# Reading a nanobody interface on a DUF1488 protein

The starting design is a 119-residue nanobody modelled against a DUF1488 domain-containing protein from Gammaproteobacteria, possibly one domain of a longer chain. It sits with its three CDR loops mainly against target loops and its framework against the target's N-terminal stretch.

Target sequence: MHLTHYKTTPTGDTVITFPRLECWNAKTKVATVAADVNKRRVLCRIPLTLLRERFGATPEEPMQAVTTHRLVIQEAARRLIETESFEEDGSVLIGAQDI

Starting nanobody: EVQLQESGGGLVQAGGSLRLSCAASGRHIRLYRMGWFRQAPGKEREFVAEIRLILGRIYYADSVKGRFTISRDNAKNTVYLQMNSLKPEDTAVYYCAANLAGRPDLEYWGQGTQVTVSS

Predicted structure:
Amino acid sequence: MHLTHYKTTPTGDTVITFPRLECWNAKTKVATVAADVNKRRVLCRIPLTLLRERFGATPEEPMQAVTTHRLVIQEAARRLIETESFEEDGSVLIGAQDI
Amino acid sequence: EVQLQESGGGLVQAGGSLRLSCAASGRHIRLYRMGWFRQAPGKEREFVAEIRLILGRIYYADSVKGRFTISRDNAKNTVYLQMNSLKPEDTAVYYCAANLAGRPDLEYWGQGTQVTVSS
Repeated sequence: MHLTHYKTTPTGDTVITFPRLECWNAKTKVATVAADVNKRRVLCRIPLTLLRERFGATPEEPMQAVTTHRLVIQEAARRLIETESFEEDGSVLIGAQDI
Repeated sequence: EVQLQESGGGLVQAGGSLRLSCAASGRHIRLYRMGWFRQAPGKEREFVAEIRLILGRIYYADSVKGRFTISRDNAKNTVYLQMNSLKPEDTAVYYCAANLAGRPDLEYWGQGTQVTVSS
């Protein structure tokens, strides 16, 4: 049963903020930036391969690229959140098409 | 696996109110869409209301706008349907349905709860 055709005007404002919370996962090689969406935490993931390709990150200091390019990363995450482009775990995954 | 359990159905006179609840349980519950559907005897199942749980967007069928209200309790993984100004035409089995983010179809369904509105 496909139900997307019953849409109406949403009834609430969405507030998205990006606290200064970030981390690096050396096992998965993924950086994470936090977002708060109506007081709910959403994790915004950026793989090292993308940080290297688009921002010139080094494997030794991947989070320097995240810090330097934080506004670009946040706006990509905002667009994914606003279009409800969530992964199954509730995160957003930033790809090359998003930055 | 996610399990959905509806409650709150029953018999009510026209003009009355009922509140349905849908509780989700299971391991690692990550539901992002929850909604209500209904099916009257001899008719196809029809959409009633849906809530998107991350952004809080809410959708209603035209036949229930202004009379029904969907809401949620984030702490309990529970969604409610407040049904006011009930009509005999609202008589149906009401089903809760839910899905994970990124999926096009609702995958999880409750067993349904009967709502009967007498004239």

Residues are numbered sequentially along each chain, without an antibody numbering scheme. The binder's R52 and R57 form salt bridges with target E84, and its R103 forms one with target E88. Binder I54 and A101 rest on target F86, while framework residues F37, F47, R45 and W109 cover the target's M1, L3 and Y6.

All structures and outcomes here are computed from models of the interface, not measured. Each candidate carries mutations in the nanobody and is compared with the baseline, the best design up to that point.

## CDR2 along the target surface

What happens with L55Q, at a CDR2 leucine that packs against the target's T14 and E84? The mutation is computed to be unfavorable, and the candidate has no reliable pose. Glutamine brings a polar amide, so the site may prefer a hydrocarbon side chain even beside polar neighbors.

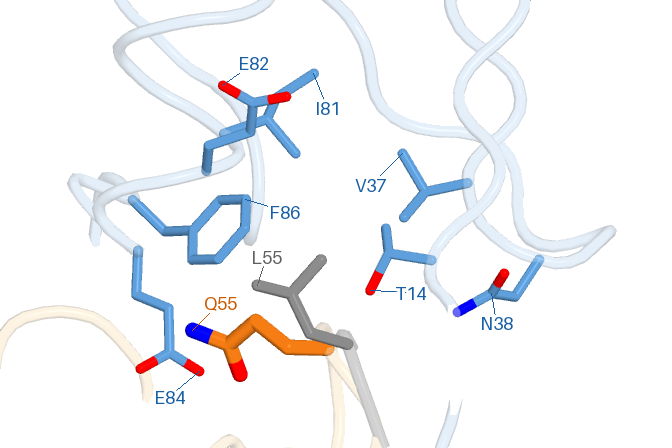
L55Q is overlaid on the baseline pose near target T14, E84 and F86, with the old side chain gray, the new one orange and target residues blue. In every panel, a dashed line is a polar contact in that particular model; the discussion ignores those that don't recur across predictions.

Does L53A matter, when the leucine's contact is a backbone hydrogen bond to target R40? The result is computed to be unfavorable, with no dependable placement on the target. Alanine offers the same backbone, so the contact does not explain this; perhaps leucine supports the loop's shape.

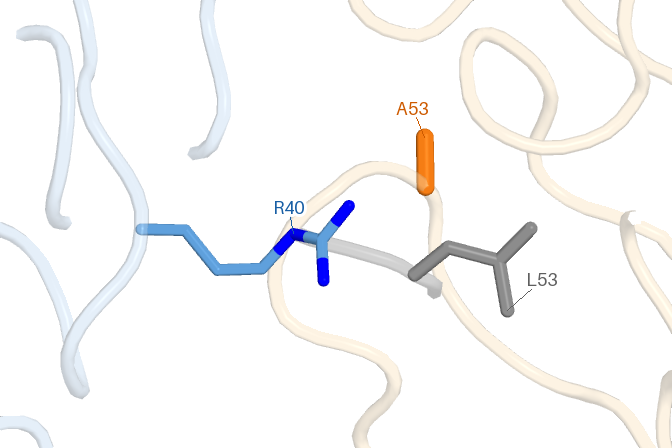
L53A is shown beside target R40.

How does I54L fare, exchanging the isoleucine that rests on target F86 for its isomer? It is computed to be unfavorable, and the complex becomes uncertain. Only the branch point moves, which suggests that shape matters here as well as hydrophobicity.

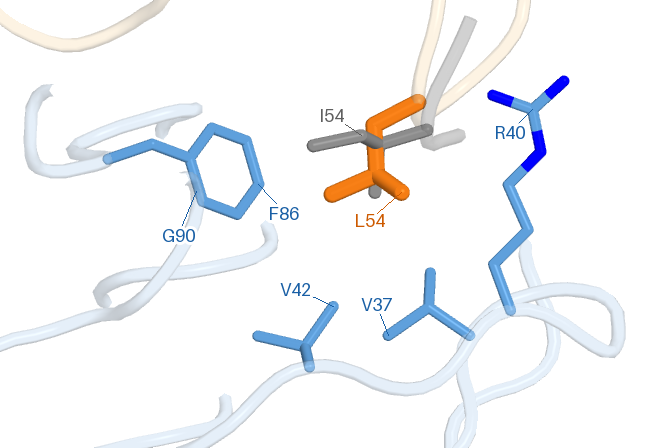
I54L is shown with target V37, R40, V42 and F86.

What about I54H, which offers a ring to that same target F86? Histidine is computed to be unfavorable, again without a trustworthy pose. A flat, polar ring probably imitates isoleucine poorly. The starting design remains the baseline.

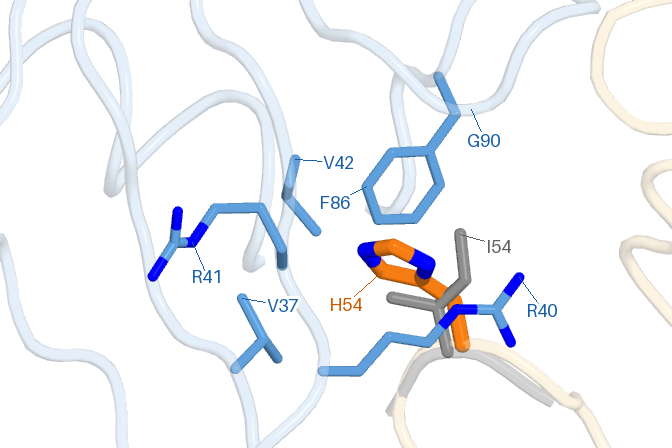
I54H is overlaid on the baseline pose near target V37, R40 and F86.

## The loops around target F86 and T11

What does Y32L do, at a CDR1 tyrosine with no consistent target contact? This mutation is computed to be favorable and enters the baseline. L32 now packs against target F86, plausibly because a compact hydrophobic side chain fits beside that ring.

The wider interface shifts too. Binder R52 gains packing on target E84, and binder Y59 on target T9 and P10. The binder loses R57's packing on target E84, A101's on target F86 and R103's salt bridge to target E88.

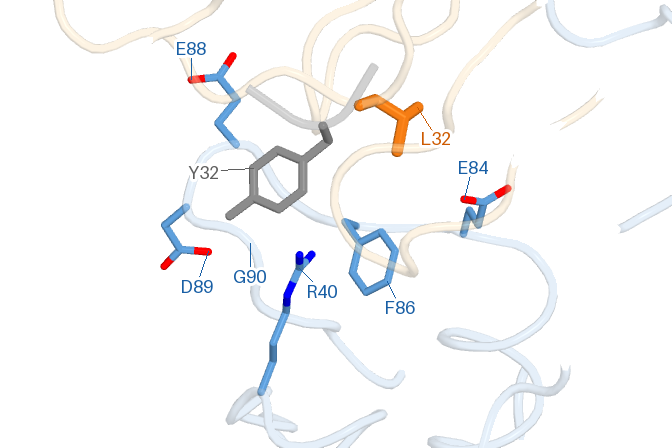
Y32L is shown with target E84, F86 and E88.

How does CDR3 respond to A97I/G102L, where A97 packs on target L3 and G102 shares a backbone hydrogen bond with target F86? The pair is computed to be strongly unfavorable, leaving no credible pose. Isoleucine may crowd the interface, or leucine may prevent a backbone shape that glycine allows. Neither mutation is tested alone.

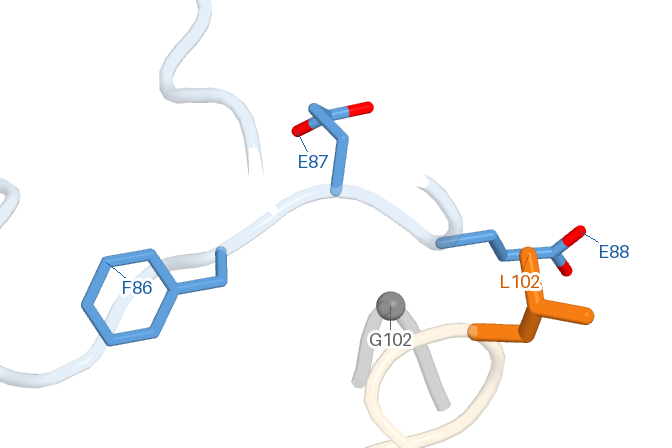
G102L is overlaid on the baseline pose near target F86, E87 and E88.

What comes of I58T/A101I, with I58 bonded through its backbone to target T11 and A101 now lying against target E88? Together they are computed to be strongly favorable, and both are carried forward. T58 keeps the backbone pairing and can also bond to target T11 through its hydroxyl. I101 only grazes target R40, F86, E87, E88 and G90.

Elsewhere, binder R30 gains a hydrogen bond to the target's E88 backbone, binder I54 gains a backbone bond to target N38, and binder L32 reaches target E84. Binder Y59 leaves target T9, and binder G102 loses its bond to target F86. Extra hydrogen bonding may contribute, but the credit belongs to the pair.

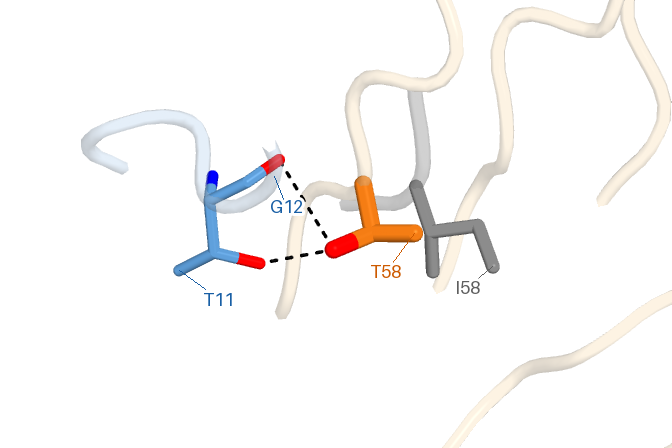
I58T is shown beside target T11 and G12.

## Basic side chains at the rim

Does R103K change anything, given that this CDR3 arginine again forms a salt bridge with target E88? The swap is computed to be roughly neutral, so the baseline keeps arginine. K103 makes only slight contact with target E88, and binder I54 loses its bond to target N38. This salt bridge appears to be dispensable.

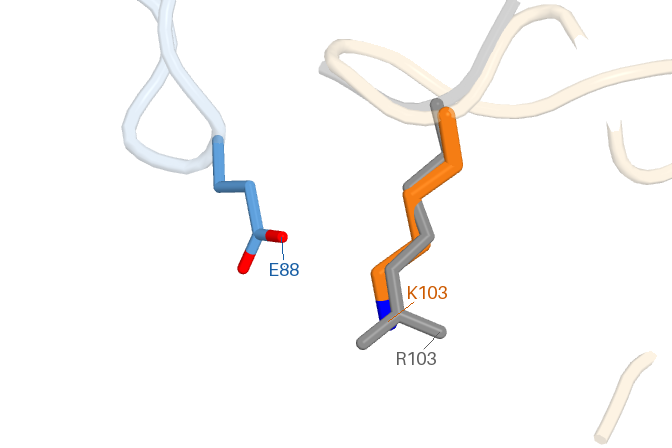
R103K is shown beside target E88.

Would the same exchange in CDR2, R57K, behave similarly, where arginine packs on target P10 and hydrogen-bonds to target T14? Here lysine is computed to be favorable and joins the baseline. K57 keeps the proline contact but drops the hydrogen bond. The contacts do not explain the gain, though a slimmer side chain may fit more easily.

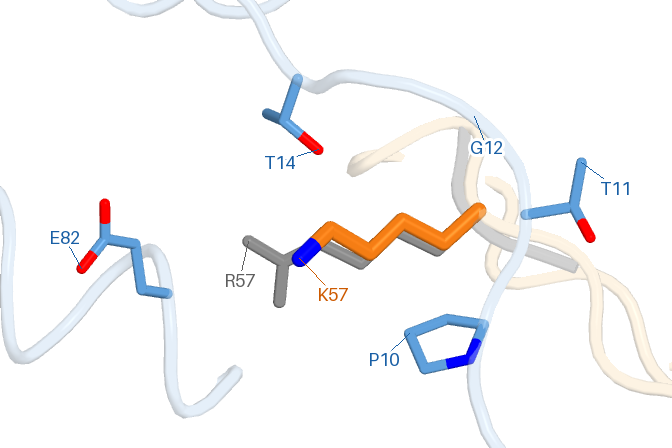
R57K is shown with target P10, T11 and T14.

## The patch around target E84 and F86

What follows from I54T, now that the isoleucine packs against target V37, R40 and F86 and bonds through its backbone to target N38? Threonine is computed to be strongly unfavorable, and no convincing pose emerges. It shares isoleucine's branch point but is smaller and polar. Taken with leucine and histidine, this suggests a need for both shape and hydrophobic bulk.

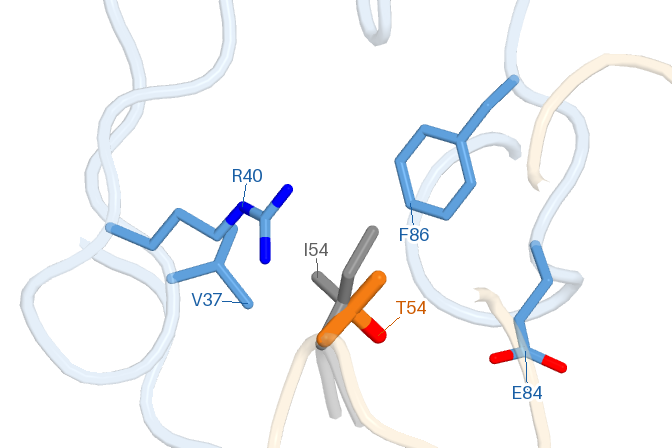
I54T is overlaid on the baseline pose near target V37, R40 and F86.

What is the effect of R33N, at a CDR1 arginine that forms a salt bridge with target E84? It is computed to be highly unfavorable. N33 merely brushes target M1. Binder R30 loses its contacts with target D89, and binder L32 its packing on target E84, although binder L53 and I54 gain packing on target R40 and G90, respectively. A short, neutral side chain probably cannot anchor CDR1 to the glutamate.

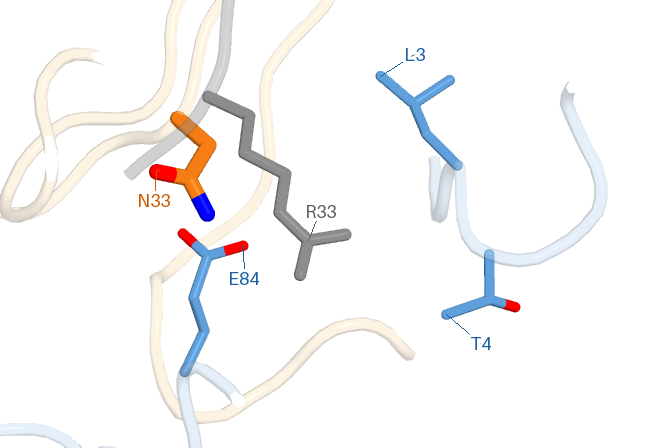
R33N is shown with target L3, T4 and E84.

How does L32H compare with the leucine that lies against target E84 and F86? The computed effect is strongly unfavorable. H32 keeps both contacts and even adds a hydrogen bond to target E84. However, binder I54 loses target V37 and N38, and binder L55 loses target I81, so the ring may displace CDR2. Leucine outperforms both polar rings tried here, a reminder that an added hydrogen bond need not improve a design.

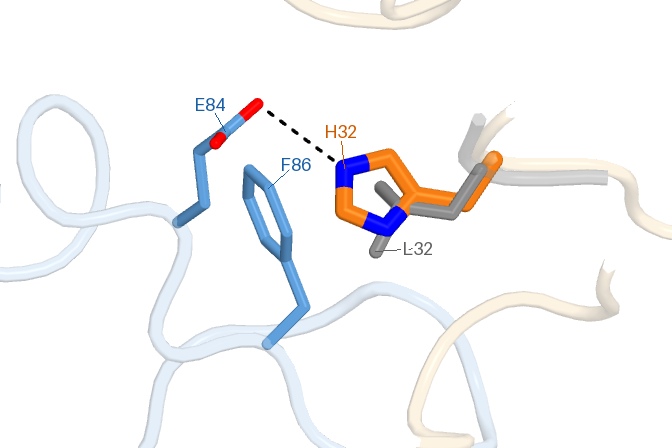
L32H is shown beside target E84 and F86.

What does R33K do, keeping a positive charge at the position that pairs with target E84? Lysine is computed to be unfavorable. K33 packs against target L3 and T4 and makes no salt bridge. Since neither lysine nor asparagine holds the glutamate, arginine's reach and broad charged tip seem to matter.

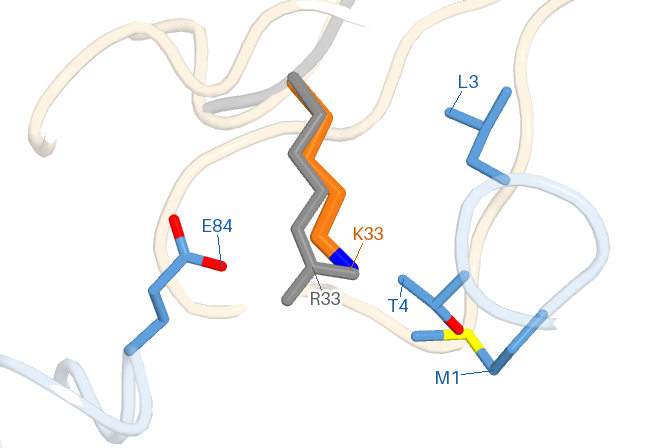
R33K is shown with target M1, L3, T4 and E84.

## Target L3 and the neighboring surface

What happens when E50V places a hydrophobic residue where a CDR2 glutamate packs against target L3? The candidate is computed to be strongly unfavorable and has no reliable binding arrangement. The packing contact alone does not explain this. Glutamate's length may matter, or its charge may help organize the binder's nearby arginines.

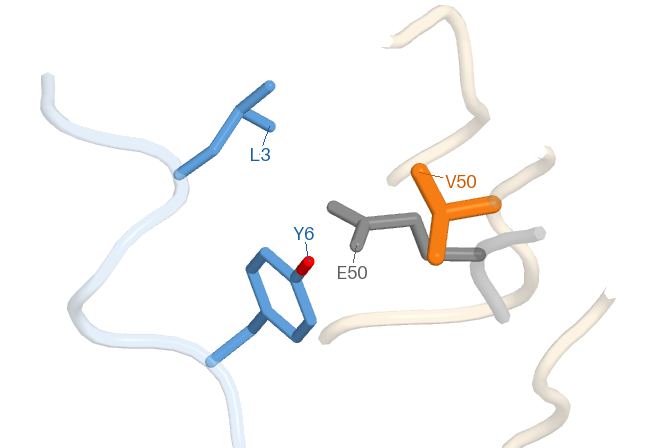
E50V is shown with target L3 and Y6.

How does N99F/I101A fare in CDR3, where N99 grazes target L3 and I101 now packs on target F86? This combination is computed to be highly unfavorable. F99 still only skims target L3, and A101 lightly touches target F86, E87 and E88.

Binder Y60 and G102 gain backbone bonds to target T8 and F86, respectively, but binder I54 loses target N38 and binder L55 loses target E82. Binder R72 also comes close to the like-charged target R40. Reduced packing on target F86 could contribute, though the two mutations cannot be separated.

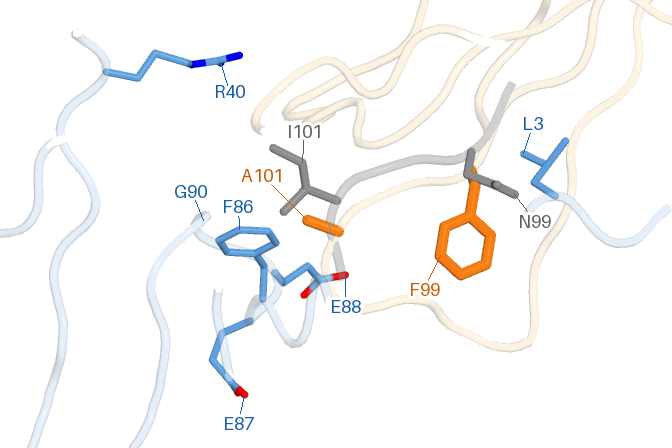
N99F/I101A is shown with target L3, F86, E87 and E88.

What about E50Y, which puts an aromatic ring in place of the glutamate touching target L3? Tyrosine is computed to be strongly unfavorable, with no settled pose. A smaller and a larger uncharged replacement both fare badly, which points to glutamate's charge or flexible shape.

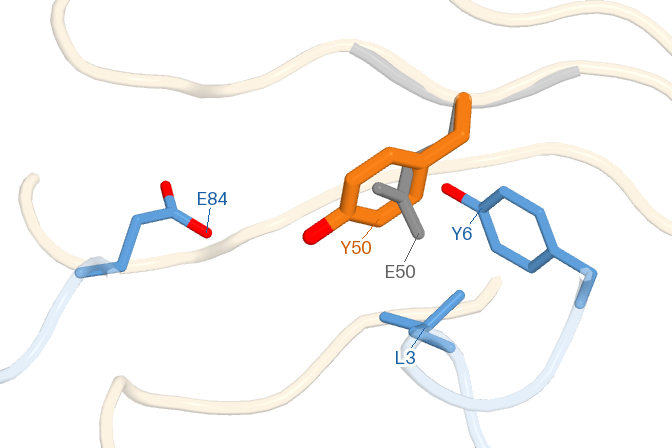
E50Y is overlaid on the baseline pose near target L3, Y6 and E84.

## CDR2 against target E84 and V37

What results from R52Y, at an arginine that both packs against target E84 and forms a salt bridge with it? The mutation is computed to be strongly unfavorable, and the nanobody cannot be placed with confidence. Tyrosine can pack and donate a hydrogen bond, but it lacks the positive charge that this glutamate likely needs.

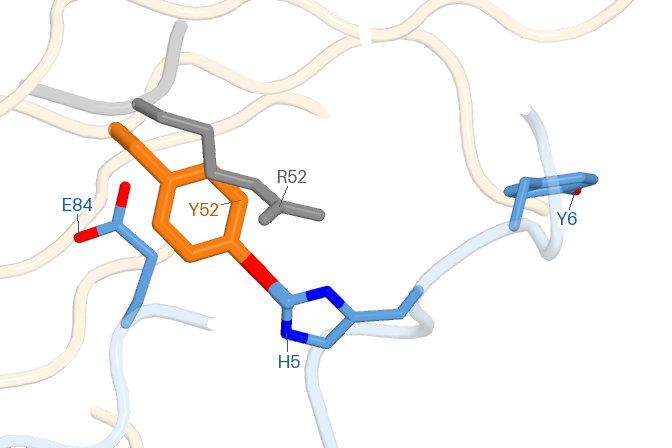
R52Y is shown with target H5, Y6 and E84.

And how does I54E do, setting an acid near target R40 where isoleucine packs against that residue and target V37 and F86? Glutamate is computed to be strongly unfavorable and yields no dependable pose. Burying a charge beside hydrophobic residues probably costs more than pairing with the arginine could return.

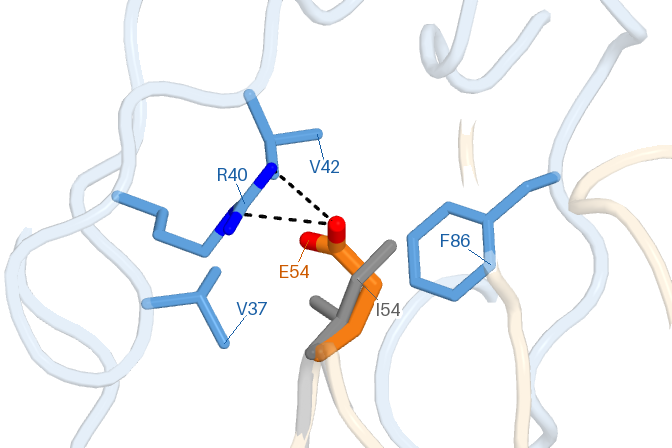
I54E is shown with target V37, R40, V42 and F86.

## What the target asks of a binder

The best design carries Y32L/R57K/I58T/A101I. It is computed to be far more favorable than the start, and its predicted interface is moderately confident.

Best nanobody: EVQLQESGGGLVQAGGSLRLSCAASGRHIRLLRMGWFRQAPGKEREFVAEIRLILGKTYYADSVKGRFTISRDNAKNTVYLQMNSLKPEDTAVYYCAANLIGRPDLEYWGQGTQVTVSS

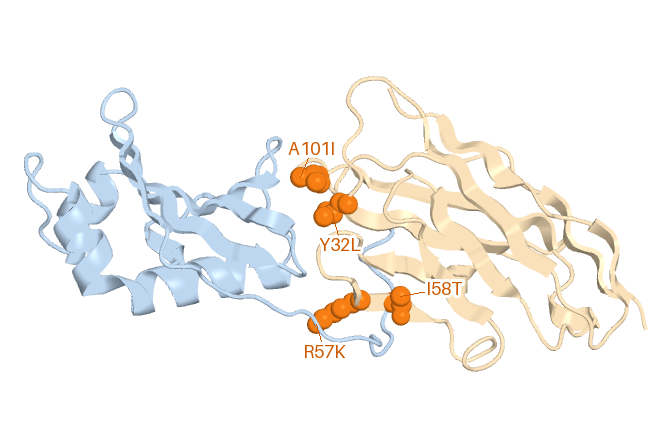
The whole complex shows the target in pale blue and the binder in pale orange, with side chains that differ from the start as orange spheres.

The predictions favor aliphatic side chains around target F86: leucine at binder position 32 and, specifically, isoleucine at 54, which also reaches target V37 and R40. They favor arginines at binder positions 33 and 52, both paired with target E84. Binder L53 and L55 are worth keeping, as is E50 beside target L3, where the framework also packs.

Along the target's P10 and T11, the predictions favor binder K57 and T58, though T58 is supported only together with I101, which joins the packing on target F86. Binder position 103 tolerates either arginine or lysine.

The changes to avoid, on these predictions, are polar rings at binder position 32, polar or differently branched residues at 54, uncharged replacements at 50, and the loss of either arginine facing target E84. Enlarging binder positions 97 and 102 together is also disfavored, as is adding bulk at 99 while removing it at 101.